# Exploring a minibinder for a Zn-ribbon motif protein

The target is a Zn-ribbon motif protein: MAKPNKKGPTKTVDVLCAGCKTQLFKYRKGGKGALVKCFKERITKDFTNEPCICPQCKVQFARDTLVRGTPAYKMIGGKVTAK

The starting binder is: SSPLHRRIVRLLDRADARMEETQDMINQLQYRFPGSRRVRRLKRKVANVNDQLDYIDAIFEQGGSPQEMLRRIRRFRRDGRRVRRLLRRKLRSQ

All structures and outcomes here are computed predictions, not measurements of binding.

## Design 1: V9I and A17L

What do V9I and A17L, both in the binder's helix 1, do?

Prediction: The pair is predicted to strengthen binding and becomes the baseline, the best design so far, on which further mutations are made. I9 rests against target R68 as valine does, while position 17 has no lasting target contact. Binder E61 also gains packing against R68, but neither mutation can be credited alone.

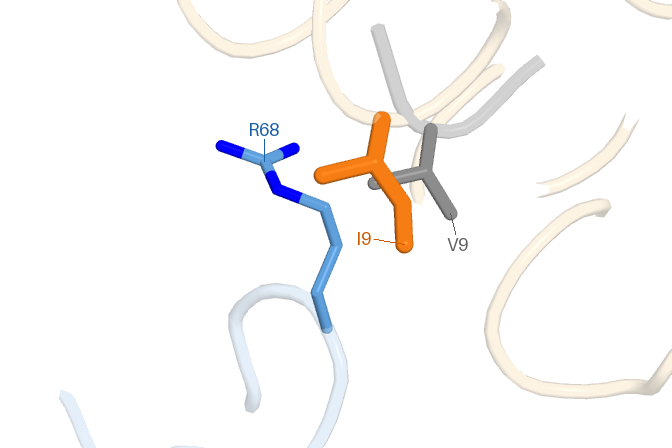
V9I beside target R68, with the old side chain gray, the new one orange and the target blue. In every panel, a dashed line is a polar contact in that particular model; the text follows the consensus of the predictions, so the two can differ.

## Design 2: L12W and D54Y

How do the aromatic mutations L12W and D54Y fare?

Prediction: This design is expected to be a much weaker binder, and it has no reliable pose. In the baseline, L12 packs against target R68, and D54 in helix 2 forms salt bridges with target R63 and K74. Lost charge or added bulk could be responsible.

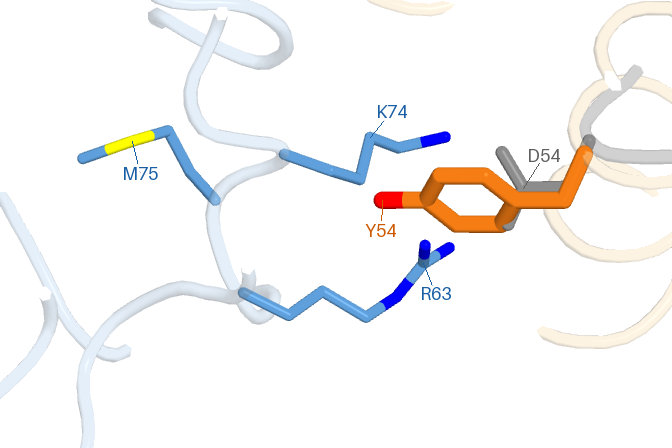
D54Y laid onto the baseline pose, near target R63, K74 and M75.

## Design 3: L12I, D57W and E61D

What if L12I accompanies D57W and E61D in helix 2?

Prediction: Together they are predicted to weaken binding greatly, leaving the binder's placement uncertain. Tryptophan cannot reproduce D57's salt bridges to target K37 and R68, and a shorter aspartate may miss E61's hydrogen bonds to the target backbone at R68 and G69.

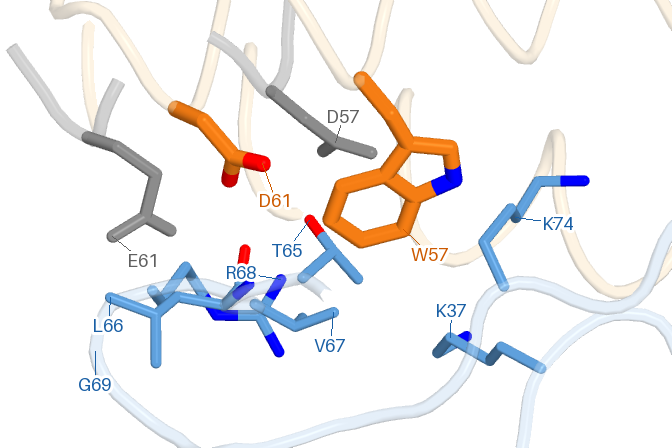
E61D and D57W with target residues including K37, L66, R68 and G69.

## Design 4: E20Q and F60N

What follows from introducing amides with E20Q and F60N?

Prediction: A far weaker binder is expected, with no dependable pose. Baseline E20 pairs with target K29 and lies along G33, A34 and V36, while binder F60 packs against target R68. Removing the charge, the ring or both may undo that fit.

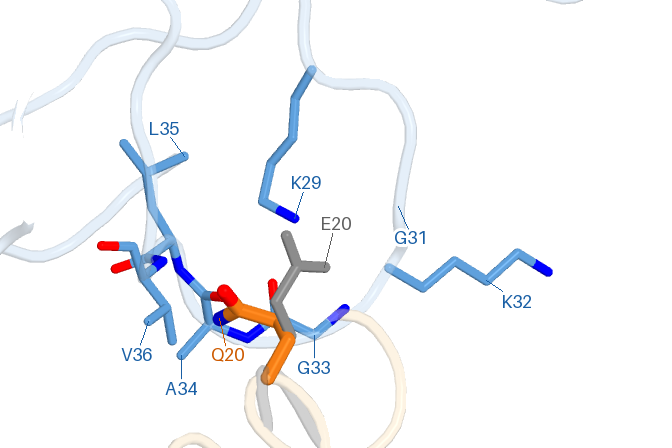
E20Q laid onto the baseline pose, near target K29, G33, A34 and V36.

## Design 5: L12Y, D16T and L17F

How does helix 1 take L12Y, D16T and L17F?

Prediction: These mutations are predicted to weaken binding sharply, and no convincing complex emerges. Threonine lacks the charge behind D16's salt bridges to target K37 and R68. The larger rings, replacing L12 beside R68 and the unengaged L17, may also contribute.

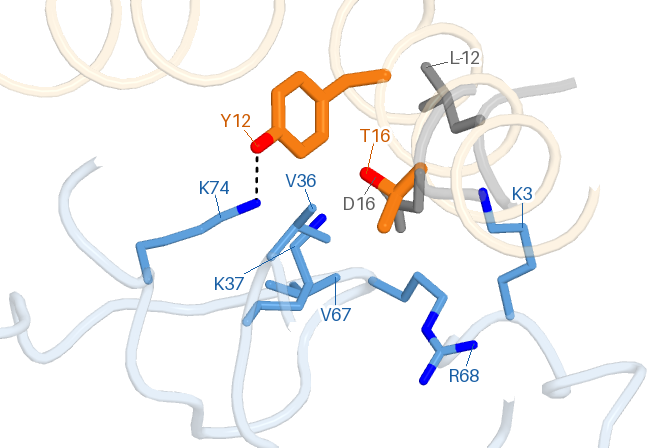
D16T and L12Y with target residues including K37 and R68.

## Design 6: E61N

What does E61N do by itself?

Prediction: It is predicted to strengthen binding greatly and joins the baseline. E61 packs against target L66 and R68 and hydrogen-bonds to the backbone of R68 and G69. N61 trades these contacts for a hydrogen bond to the backbone of L66, suggesting that a short, neutral amide suits this target strand.

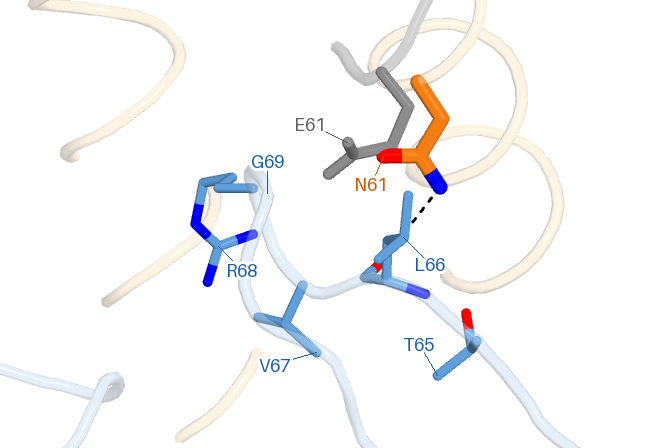
E61N beside target T65 through G69.

## Design 7: Q23M, D57K and F60G

What happens when Q23M is combined with D57K and F60G?

Prediction: The result is expected to be a much weaker binder, and it cannot be placed confidently. D57K puts a positive charge where aspartate pairs with target K37 and R68, probably causing repulsion. F60G also removes a ring from R68, and Q23M alters a side chain lying against target A34 and V36.

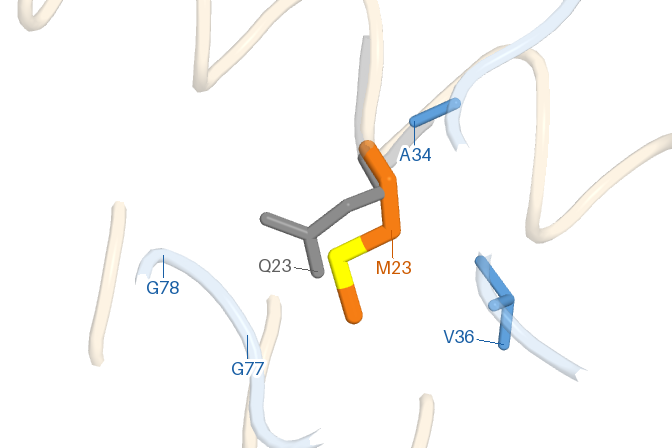
Q23M laid onto the baseline pose, near target A34, V36, G77 and G78.

## Design 8: I9V, N61H and Q94N

How do I9V, N61H and the terminal mutation Q94N compare with the baseline?

Prediction: They are predicted to weaken binding substantially, although binder M19 gains packing against target V36. V9 still meets target R68, and position 94 remains unengaged. H61 rests on target L66 without asparagine's backbone hydrogen bond, which seems the likeliest cause.

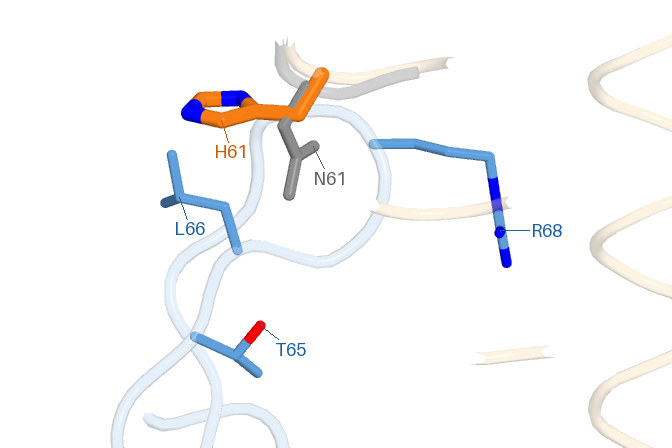
N61H beside target T65, L66 and R68.

## Design 9: E20M and D57K

What comes of pairing E20M with D57K?

Prediction: This design is expected to be a far weaker binder and lacks a trustworthy pose. Lysine again replaces the acidic partner of target K37 and R68. Repulsion is plausible, but replacing E20 beside target G33 and V36 could matter too.

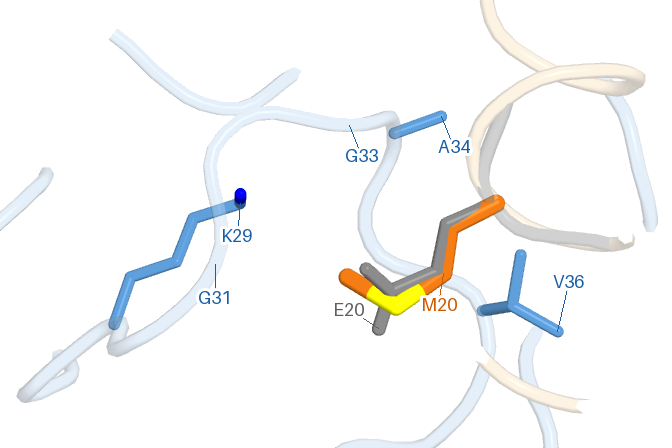
E20M laid onto the baseline pose, near target K29, G33, A34 and V36.

## Design 10: D13N

Does neutralizing a helix 1 acid with D13N matter?

Prediction: Binding is predicted to stay about the same, so the baseline keeps D13. Its salt bridge to target R68 becomes a hydrogen bond, suggesting that a well-placed polar group is enough here.

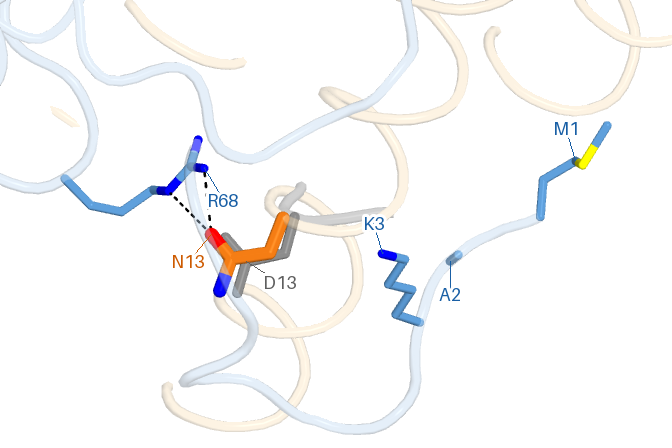
D13N with target M1, A2, K3 and R68.

## Design 11: I9V, N27D and I59M

What is the effect of I9V alongside N27D and I59M?

Prediction: A stronger binder is expected, and all three mutations enter the baseline. Position 9 keeps its packing against target R68, position 27 still only grazes target A34 and G78, and position 59 makes no persistent target contact. The contacts do not explain the gain.

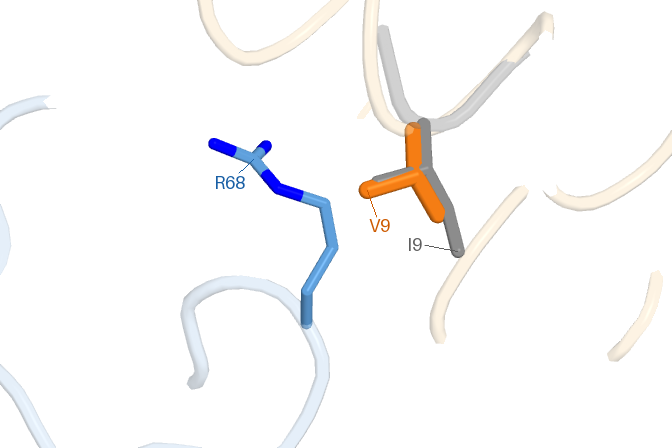
I9V beside target R68.

## Design 12: N50D

What does an extra acid in helix 2, N50D, bring?

Prediction: Little change in binding is expected, and N50 stays. Its hydrogen bond to target K74 becomes a salt bridge. The cost of drawing a charge out of water may offset the added attraction.

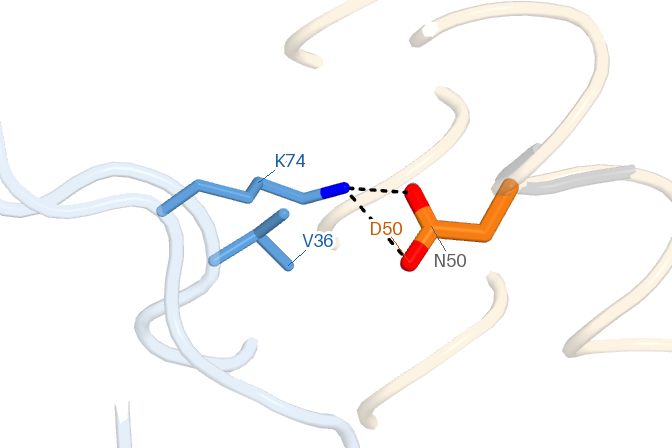
N50D with target V36 and K74.

## Design 13: D16E and D24L

How do D16E and D24L in helix 1 affect the design?

Prediction: The pair is predicted to weaken binding markedly. E16 keeps the salt bridge to target K37 but loses the one to R68, as does binder D57. L24 only brushes target G33 and A34, where D24 packs. Side-chain length may matter at position 16, though the two effects cannot be separated.

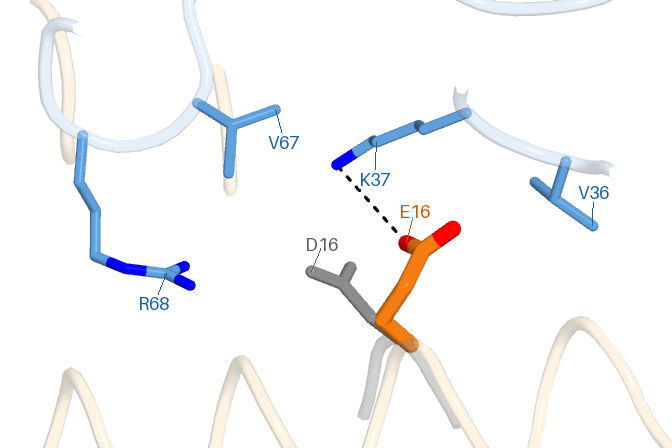
D16E with target V36, K37, V67 and R68.

## Design 14: L53E

What if L53E puts a charge in place of a helix 2 leucine?

Prediction: Binding is predicted to be essentially unchanged, and L53 remains. Leucine hardly reaches target K37, whereas glutamate forms a salt bridge with it. That lysine already pairs with binder D16 and D57, so another acid may add little.

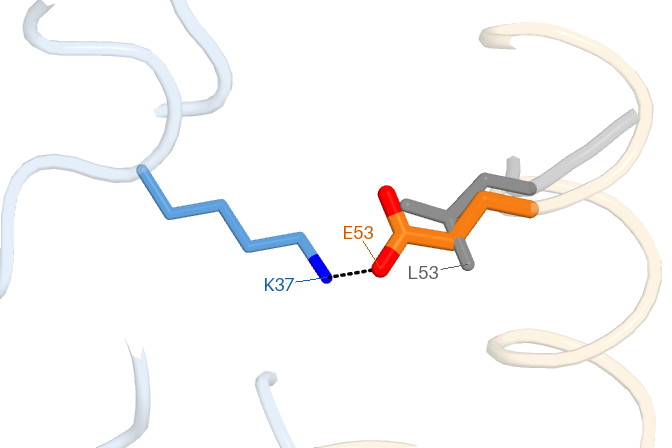
L53E beside target K37.

## Design 15: V9R and D13W

How do the larger side chains of V9R and D13W fare?

Prediction: They are expected to make a much weaker binder. R9 keeps the packing against target R68 and adds a hydrogen bond to its backbone, but W13 scarcely touches it. Losing D13's salt bridge, or bringing two arginines together, may outweigh the new bond.

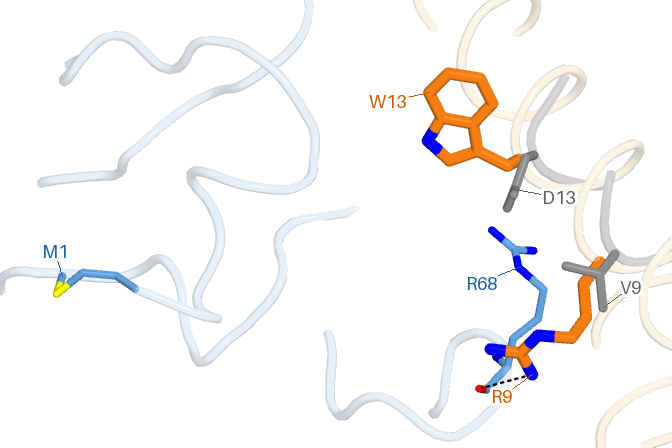
V9R and D13W with target M1 and R68.

## Design 16: D27Y and N61R

What results from D27Y in helix 1 with N61R in helix 2?

Prediction: The combination is predicted to weaken binding greatly. Y27 gains packing against target A34 and a hydrogen bond to the G78 backbone. R61, however, bonds to target T65 instead of the L66 backbone, again hinting that asparagine's contact matters.

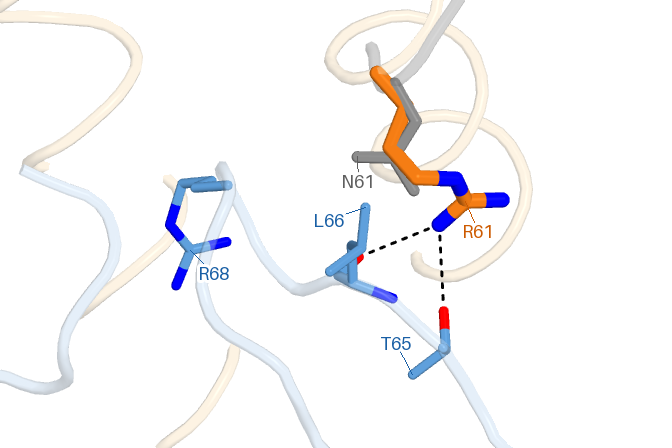
N61R beside target T65, L66 and R68.

## Design 17: D13Y

What does D13Y do alone?

Prediction: It is predicted to weaken binding severely. The salt bridge to target R68 gives way to a glancing contact, and the pose shifts. Binder E20 loses its packing against target A34, and binder D54 its salt bridge to target R63. Since asparagine is tolerated here, bulk is a likelier cause than lost charge.

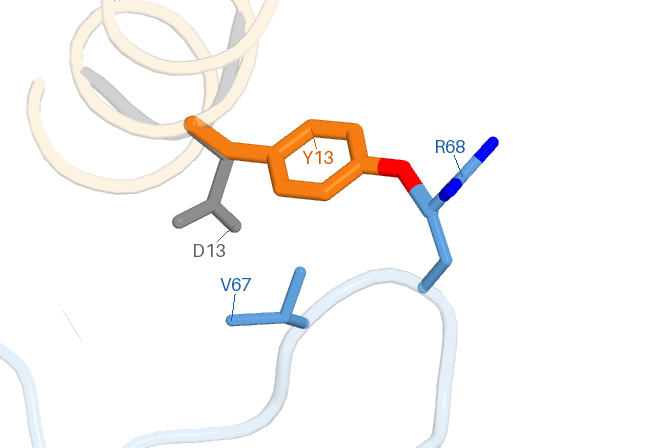
D13Y near target V67 and R68, with the old binder laid onto the new pose.

## Design 18: L12Q, D13E and D27Y

How do L12Q, D13E and D27Y act together in helix 1?

Prediction: A far weaker binder is expected. Q12 still packs against target R68, but binder positions 13 and 57 lose their salt bridges to it. New contacts apparently cannot compensate: Y27 with target A34 and G78, M19 with target V36, and E20 with target K29.

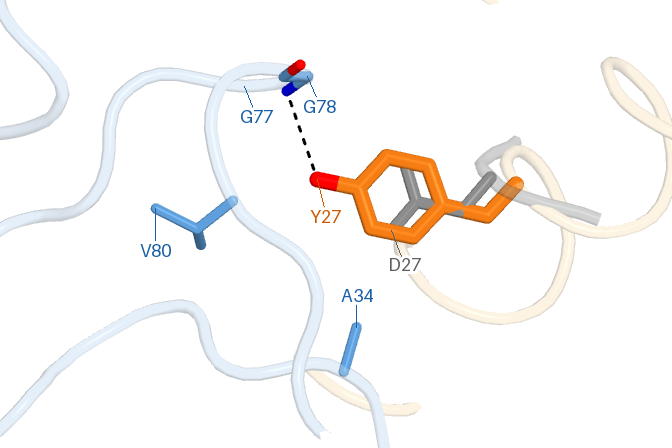
D27Y with target A34, G77, G78 and V80.

## The final design

Design 11 is the best overall and is expected to be a much stronger binder than the start. It carries A17L, N27D, I59M and E61N, with position 9 back to valine. In its confidently modelled interface, L17 also packs against target M1.

Its sequence is: SSPLHRRIVRLLDRADLRMEETQDMIDQLQYRFPGSRRVRRLKRKVANVNDQLDYIDAMFNQGGSPQEMLRRIRRFRRDGRRVRRLLRRKLRSQ

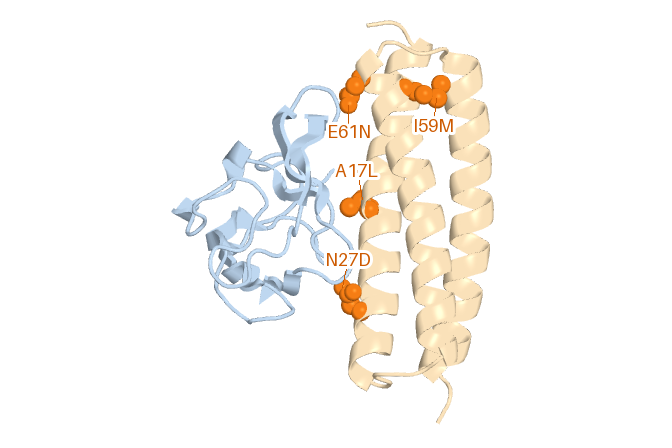
The whole final complex, with the target pale blue, the binder pale orange and side chains that differ from the start as orange spheres.

## What does this target want from a binder?

The predictions favor short acids facing the target's positive charges: binder D16 and D57 for target K37 and R68, and binder D54 for target R63 and K74. Around R68, they favor aspartate or asparagine at binder position 13, with nonpolar packing from L12, F60 and valine or isoleucine at position 9. Binder E20, Q23 and D24 cover the target loop at G33, A34 and V36. Most of these preferences are inferred from combined mutations.

The clearest single gain is asparagine at binder position 61, hydrogen-bonded to the backbone of target L66. Extra salt bridges from binder positions 50 and 53 bring no clear predicted benefit. The predictions argue against large rings at position 13, and against combinations that remove or reverse the central acids' charge, lengthen D13 or D16, or replace N61.